# Side-chain swaps in a nanobody against a Myxococcota response regulator

The target is a response regulator from Myxococcota, possibly a single domain of it.

Target sequence: MRILVVEDQDSIRKMIEALVQARGYSVTAVANGAKAIDVATTDPPKLVLLDLMLPGQYDGFEVCRRLRADPTTRSIPVIIISALDDPDSRAKATDAGANAYYTKPFSPIALLKEIERQVGAG

Starting nanobody (the binder), numbered sequentially along its chain: QVQLVESGGGLVQAGGSLRLSCAASGSSSKIIVTGWYRQAPGKQRELVAAITNEGDTMYADSVKGRFTLSRDNAKNTVYLQMNSLKPEDTAVYYCNVVPLLDYWGQGTQVTVSS

Folding the sequences together gives this model.
């Protein structure tokens, strides 16, 4: 099973990679929204971990919206991991089609349990 | 089977320092991530900080700049150095390791007096 991780901060990206690999998942990690869309479309993952605050043309809200618009990626579970914790950001993420929302810093245990739940739900 | 032992807690005045230890024993499993969590009375357990076996760290905003994680590979131990302690840091501190989920030790009490 392969997970796409979209995170621009090196230490957080490496933390997430370590967590998901330790549980036996394959991982592709990218640092920007444009690459995330390209990778997800070319080789669809089983789940996407997505930061909302991304550099460049596409922030995480736009990445999520584009994944939902494309039939190739429309059904892939998206878990948000973001420094933003206000109700407006959570509502925008839901409107963009996100399946779950976790604020940074996140609990490693809670995140791994959510990943398993989303992948198992299917 | 892995056993996790937290130690190093105690009573300290505000502004003081403590160093907590998370020691893994009896382990044949590779520990990839160690997390420190804390639980104050009446509150949910919350993440304090986490460190990978390669040294990547993540800290709660409330402890950034005051707490520092480190590890001793020879002793299979992770340390949490807590400086500039505040009464708000009073809690039982627990460590947890990946890939082990839901295993919690007894914790170590940290009490910071004003």
């Amino acid at each position: 099973m392969r997970i796409l991780v979209v995170e621009d901060q090196d230490s957080i990206r490496k933390m997430i990679e370590a967590l998901v690999q330790a549980r036996g998942y394959s991982v592709t990690a990218v640092a920007n929204g444009a690459k995330a869309i390209d990778v997800a479309t070319t080789d669809p993952p089983k789940l996407v971990l997505l930061d909302l605050m991304l550099p460049g043309q596409y922030d995480g809200f736009e990445v999520c919206r584009r994944l939902r618009a494309d039939p190739t990626t429309r059904s892939i579970p998206v878990i948000i991991i973001s420094a933003l914790d206000d109700p407006d950001s959570r509502a925008k993420a839901t409107d963009a089609g996100a399946n779950a929302y976790y604020t940074k810093p996140f609990s490693p245990i809670a995140l791994l349990k959510e990943i398993e739940r989303q992948v198992g739900a299917g | 089977q892995v056993q996790l032992v937290e130690s190093g807690g105690g009573l300290v005045q505000a502004g003081g320092s403590l160093r907590l230890s998370c020691a893994a024993s009896g382990s044949s499993s590779k520990i990839i991530v160690t997390g420190w969590y804390r639980q104050a009375p009446g509150k949910q357990r919350e993440l304090v900080a986490a460190i990978t076996n390669e040294g990547d760290t993540m800290y709660a905003d409330s402890v950034k700049g005051r707490f520092t994680l480190s590890r001793d590979n020879a002793k299979n131990t992770v340390y949490l150095q807590m400086n500039s302690l505040k009464p708000e840091d009073t809690a039982v501190y627990y460590c947890n390791v990946v890939p082990l989920l839901d295993y919690w030790g007894q914790g170590t009490q940290v009490t910071v007096s004003s």

All structures and binding effects described here were predicted by computation, not measured in a laboratory.

## Variant 1: M58Q

The binder's M58, in CDR2, lay against the target's I12, M15, P105 and F106. With glutamine there, computed binding was essentially unchanged, and the starting design remained the current lead. Q58 lost I12 but kept the other contacts and hydrogen-bonded to the backbone of F106, while the binder's Y37 gained a bond to the target's S107. Glutamine's similar reach and the new bonds may have offset its greater polarity.

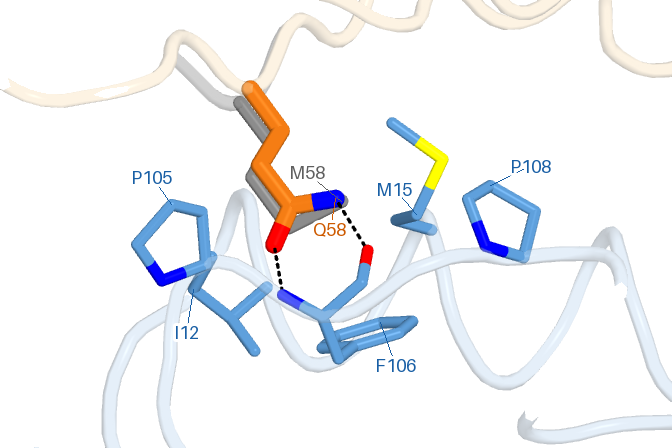
M58Q beside the target's I12, M15, P105, F106 and P108, with the old side chain gray, the new one orange and target residues blue. The close-ups each come from a single predicted structure, whose polar contacts are dashed; the text goes by what most predictions agree on, which may be fewer bonds.

## Variant 2: L101R

In CDR3, the binder's L101 rested on the target's I109 and L112. The arginine variant ranked lower and was dropped. R101 found no stable partner, and the binder lost both P99's backbone hydrogen bond to the target's R23 and D102's salt bridge to the target's K113. A positive charge near those basic residues may have unsettled the loop.

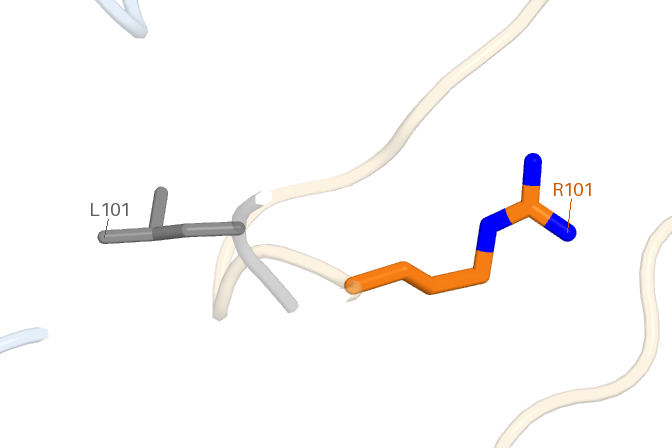
L101R, with the old binder overlaid on the new pose and no target residue near enough to draw.

## Variant 3: M58N

This swap put asparagine in place of the binder methionine that met the target's I12, M15, P105 and F106. It underperformed in silico and was not kept. N58 only grazed M15, P105 and F106. One carbon shorter than glutamine, it probably brought polarity to this nonpolar patch without the reach to fill it.

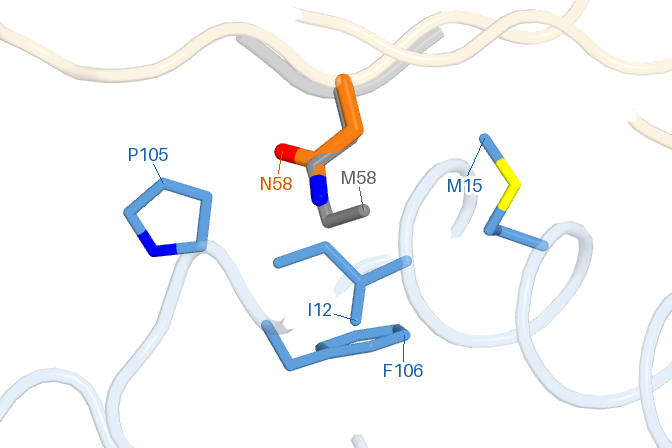
M58N with the target's I12, M15, P105 and F106.

## Variant 4: N96W

The binder's N96, at the base of CDR3, touched the target's I109. Tryptophan ranked level with the current lead, which stayed in place. W96 covered the target's P108, I109 and L112, but the binder's V98 lost L112, its L101 lost I109 and its M58 lost I12. The large ring seems to have traded one set of contacts for another.

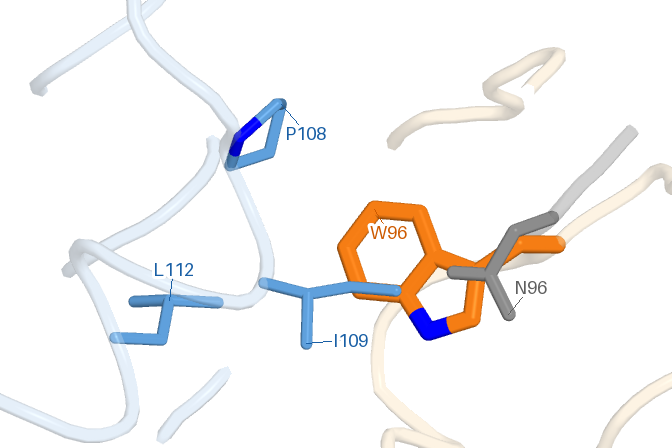
N96W with the target's P108, I109 and L112.

## Variant 5: M58V

Here valine replaced the binder's M58, the neighbor of the target's I12, M15, P105 and F106. The calculation strongly disfavored it, and it was discarded. No reliable pose emerged, so its contacts were unknown. Valine is hydrophobic but short and branched beside the backbone, and plausibly could not span the patch.

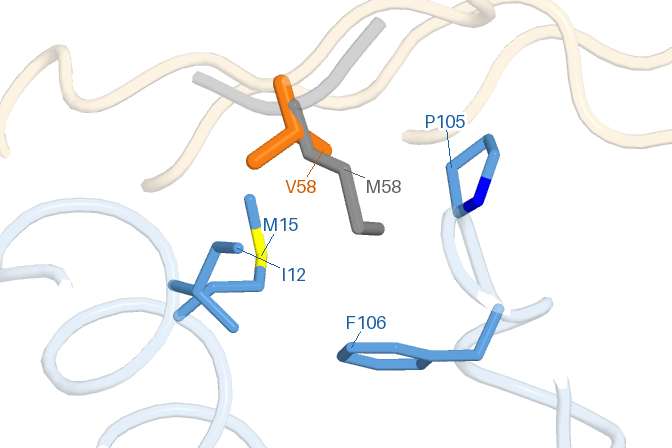
M58V with the target's I12, M15, P105 and F106.

## Variant 6: T57L

The binder's T57, in CDR2, only brushed the target's S11 and M15. By the model, the leucine variant was about as likely to bind, and threonine stayed. L57 was just as loosely engaged, suggesting that extra hydrophobic bulk had little to meet here.

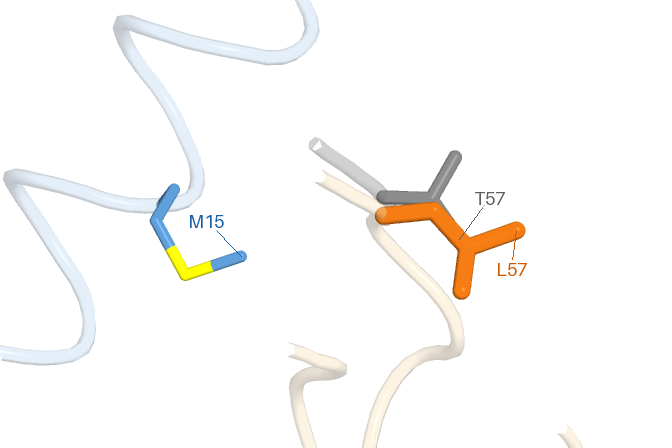
T57L near the target's M15.

## Variant 7: M58L

Leucine was tried next for the binder's M58, which bridged the target's I12, M15, P105 and F106. Computed binding went down sharply, so methionine was retained. L58 reached only M15 and P105, and CDR3 lost contacts too, including the backbone bond to the target's R23. Since glutamine was tolerated where asparagine, valine and leucine were not, length and a slender shape appeared to matter more than hydrophobicity alone.

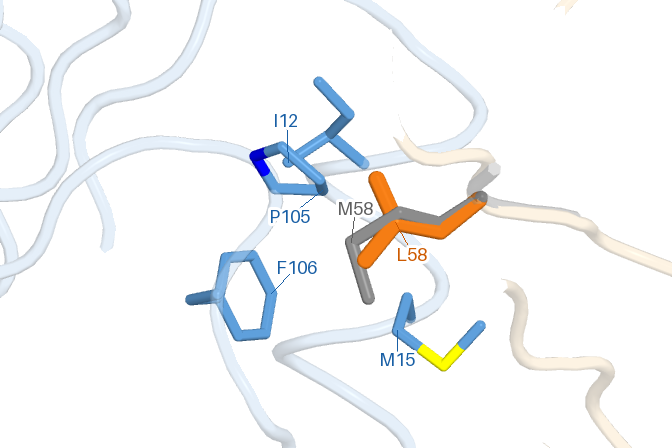
M58L with the target's I12, M15, P105 and F106.

## Variant 8: T52Y

The binder's T52, in CDR2, sat against the target's M15. Tyrosine ranked far lower and was rejected. The complex could not be modelled with confidence, but a likely explanation is that the ring was too large for a position so close to the target's helix.

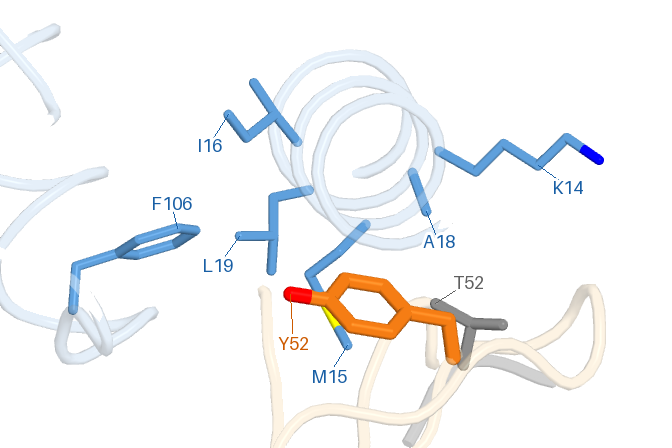
T52Y overlaid on the earlier design's pose, with the target's K14, M15, I16, A18, L19 and F106.

## Variant 9: D102V

In CDR3, the binder's D102 formed a salt bridge with the target's K113. Valine performed much the same in silico and was not adopted. V102 made no lasting contact, while the binder's V33 and V98 both gained contact with the target's P108. Either the bridge contributed little, as is common for exposed ion pairs, or the new packing compensated.

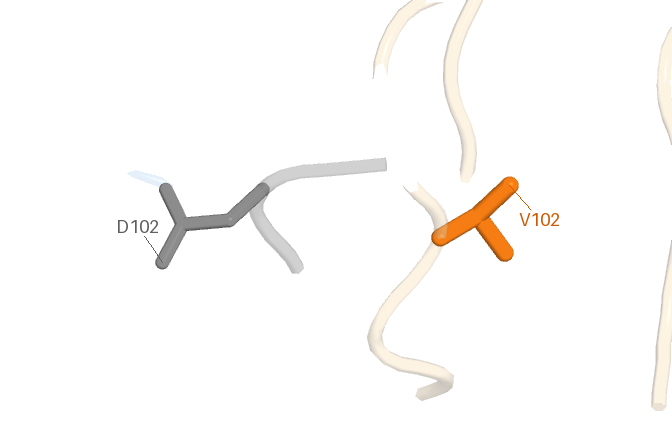
D102V, with the old binder overlaid on the new pose and no target residue within drawing range.

## Variant 10: A50T

The small A50 of the binder's CDR2 touched the target's M15. Threonine made the nanobody less likely to bind, by the model, so alanine stayed. T50 contacted the target's M15 and P108, but the binder's M58 lost its hold on M15. The added bulk may have crowded a more useful neighbor.

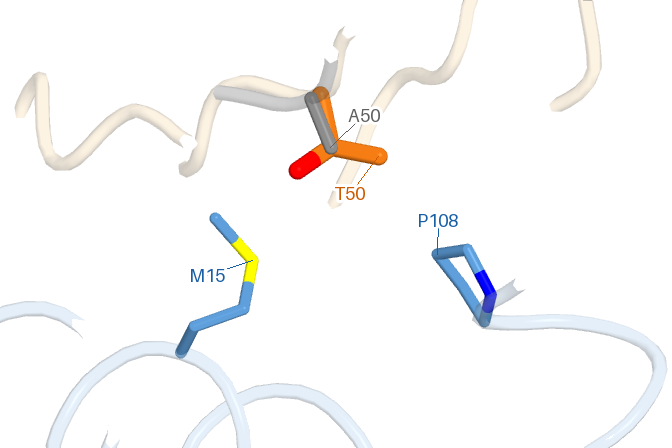
A50T with the target's M15 and P108.

## Variant 11: Y59E + V98M

The binder's Y59, in CDR2, skimmed the target's P105, while its V98, in CDR3, nestled against the target's L19 and L112. The pair was disfavored by the calculation, and neither swap was carried forward. The nanobody took a different pose, with M98 on the target's M15 and L19 and E59 faintly touching the target's R23. Either swap could have caused the shift.

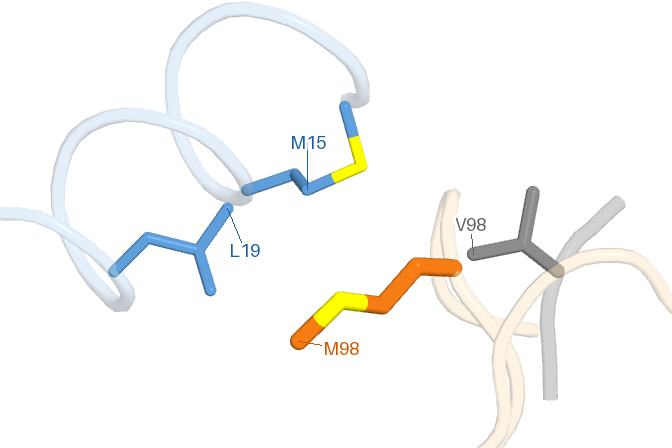
V98M with the target's M15 and L19, the old binder overlaid on the new pose.

## Variant 12: P99G

The binder's P99, in CDR3, hydrogen-bonded through its backbone to the target's R23. With glycine, computed binding went up markedly, and this variant became the current lead. G99 kept the bond, and the binder's L100 added its own backbone bond to R23. The binder's Y37 also bonded to the target's S107, and its A50 reached the target's P108, although V98 and L101 gave up some packing. Glycine allows backbone angles that proline forbids, which probably let the loop settle around the arginine.

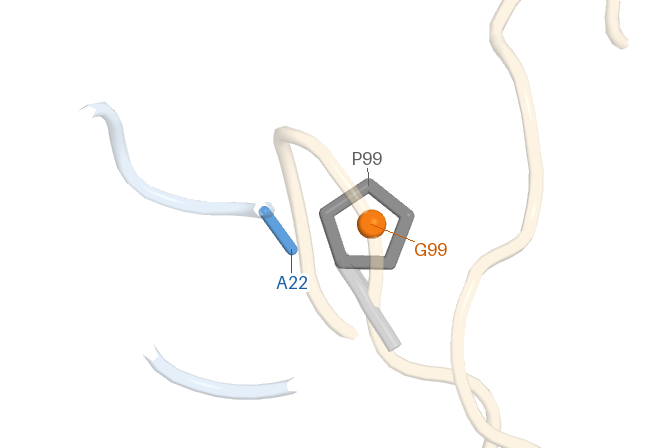
P99G near the target's A22.

## Variant 13: G99L + D102Y

In the current lead, the binder's G99 bonded to the target's R23, and its D102 formed salt bridges with the target's R23 and K113 while touching I109. The double swap underperformed badly in silico and was dropped. Y102 hydrogen-bonded to R23 and lay across the target's I109, L112 and K113, but L99 lost the backbone bond and only grazed A22 and R23. Reduced loop flexibility, the missing charge or both may have outweighed the ring's broad contact.

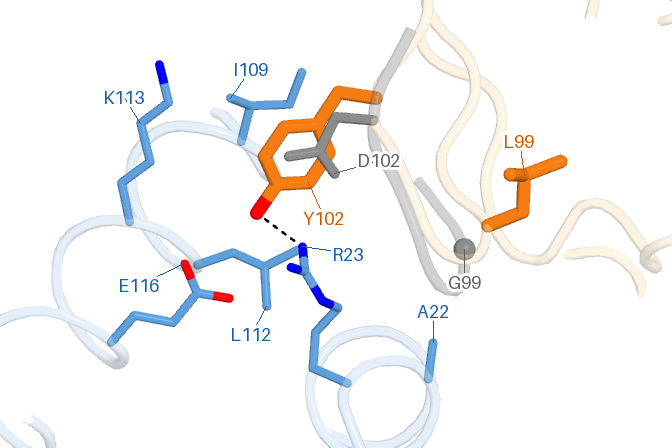
G99L + D102Y with the target's A22, R23, I109, L112, K113 and E116.

## Variant 14: I32N

The binder's I32, in CDR1, leaned on the target's A18 and A22. Asparagine ranked higher and joined G99 in the current lead. N32 stayed against A22 and hydrogen-bonded to the backbone of A18, a residue the binder's V33 now touched as well. Some contacts with the target's P105, S107 and P108 were lost. Alanines leave a helix backbone fairly accessible, which may explain why a short polar side chain suited this spot.

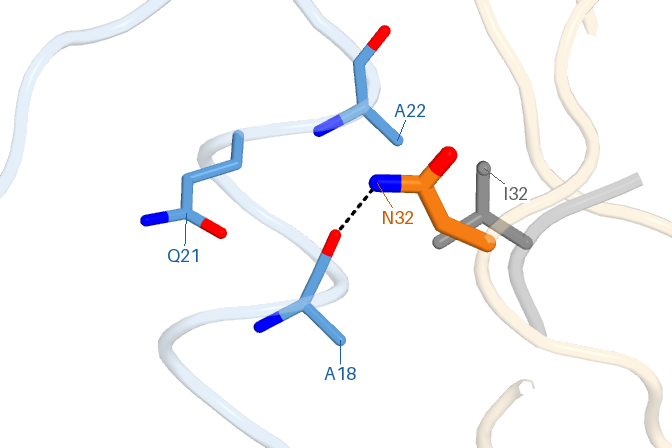
I32N with the target's A18, Q21 and A22.

## Variant 15: D102E

At this stage the binder's D102 was paired with the target's R23. The calculation had no real preference between it and glutamate, so aspartate stayed. E102 preserved the salt bridge and touched the target's I109, suggesting that either length of acid could reach the flexible arginine.

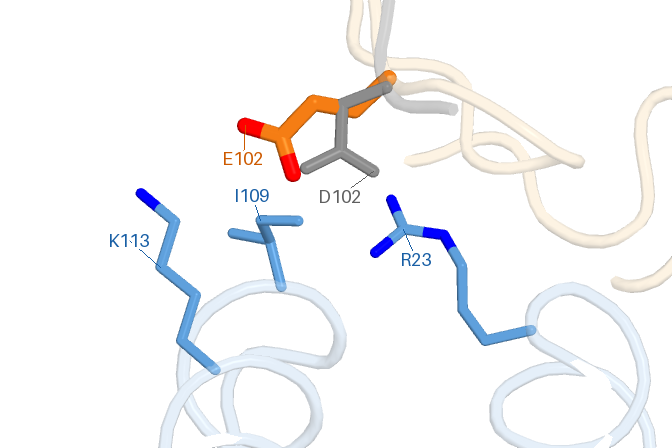
D102E with the target's R23, I109 and K113.

## Variant 16: N32R

The binder's N32 bonded to the backbone of the target's A18 and touched A22. Computed binding held about steady with arginine, leaving the current lead unchanged. R32 lay along both alanines and hydrogen-bonded to the target's Q21 instead. One polar contact apparently stood in for another.

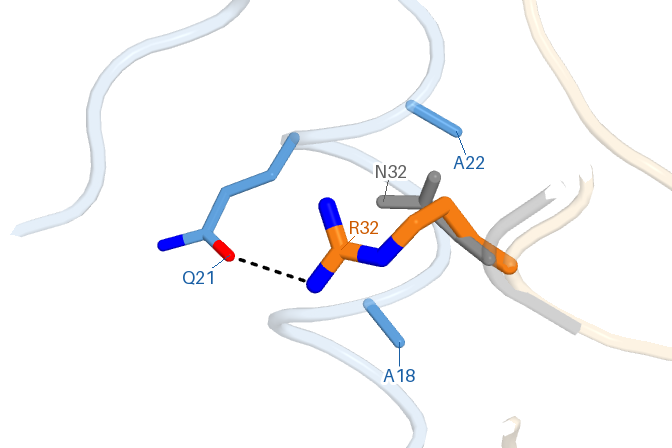
N32R with the target's A18, Q21 and A22.

## Variant 17: I51Y

The binder's I51, in CDR2, had only marginal contact with the target's M15. The tyrosine variant ranked lower and was set aside. Y51 came no more into play, while the binder's A50 lost the target's M15 and its M58 lost the target's I12. This position usually faces into a nanobody's core, so the ring may have displaced the surrounding strands.

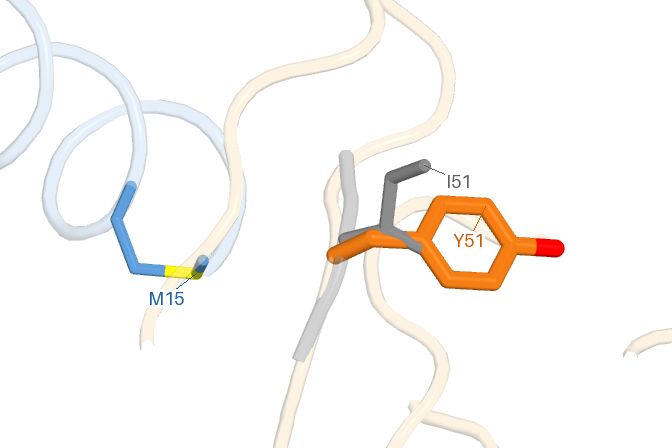
I51Y near the target's M15.

## Variant 18: D56F + V98I

The binder's D56, in CDR2, lay against the target's K14, and its V98 against the target's L19. Together the swaps outperformed the current lead in silico, and both were kept. F56 met the target's S11 as well as K14, and I98 extended from L19 to the target's P108 and I109. The binder's V33 and A50 also gained contact with P108. Fuller nonpolar packing was the likely reason, though neither swap was tested alone.

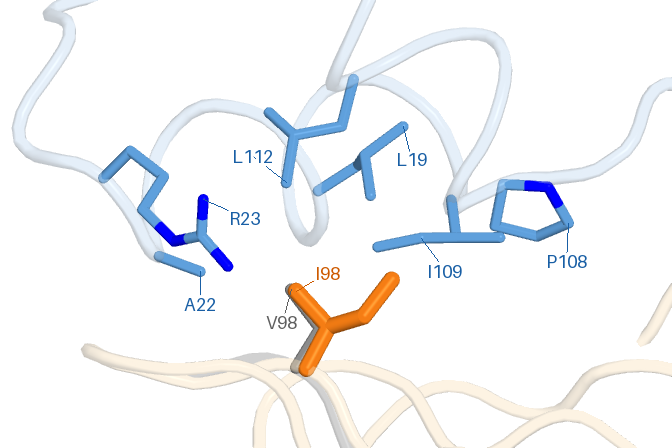
V98I with the target's L19, A22, R23, P108, I109 and L112.

## The resulting design

The best design overall carried I32N + D56F + V98I + P99G. It ranked far higher than the starting nanobody, and its interface was predicted with confidence.

Final sequence: QVQLVESGGGLVQAGGSLRLSCAASGSSSKINVTGWYRQAPGKQRELVAAITNEGFTMYADSVKGRFTLSRDNAKNTVYLQMNSLKPEDTAVYYCNVIGLLDYWGQGTQVTVSS

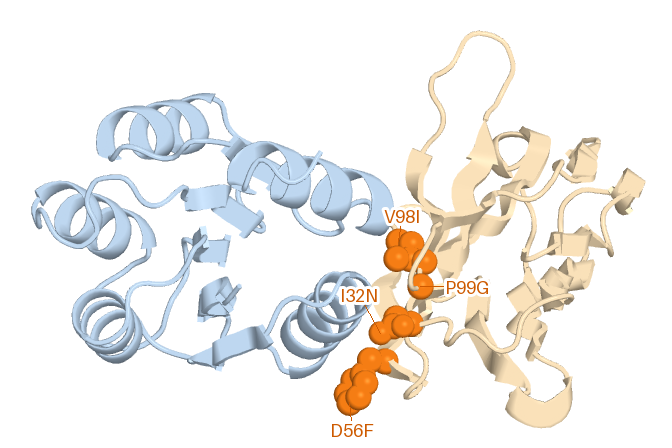
The whole final complex, with the target pale blue, the binder pale orange and side chains that differ from the start as orange spheres.

## What this target wants from a binder

The predictions favored close nonpolar coverage of the target's M15, L19, P108 and I109, supplied by the binder's V33, A50, T52 and I98 with framework residues Y37, L47 and W104. Binder position 58 needed a long, slender side chain, methionine or glutamine, to reach the target's F106. Positions 50 and 52 did best left small. F56 and I98 were favored as a pair.

Around that core, the calculation favored well-placed polar contacts. Glycine at binder position 99 gave the largest gain, with the CDR3 backbone bonding to the target's R23. Aspartate and glutamate served equally at 102, although an acid was dispensable before the glycine was introduced. Position 32 preferred a hydrogen-bond donor, asparagine or arginine, near the target's A18 and Q21.

The predictions argued against shorter, branched residues at binder position 58, tyrosine at 51 or 52, threonine at 50, arginine at 101, and the pairs Y59E + V98M and G99L + D102Y. Extra bulk at 57 or 96 brought no computed benefit, and touching more of the target did not by itself make a design rank higher.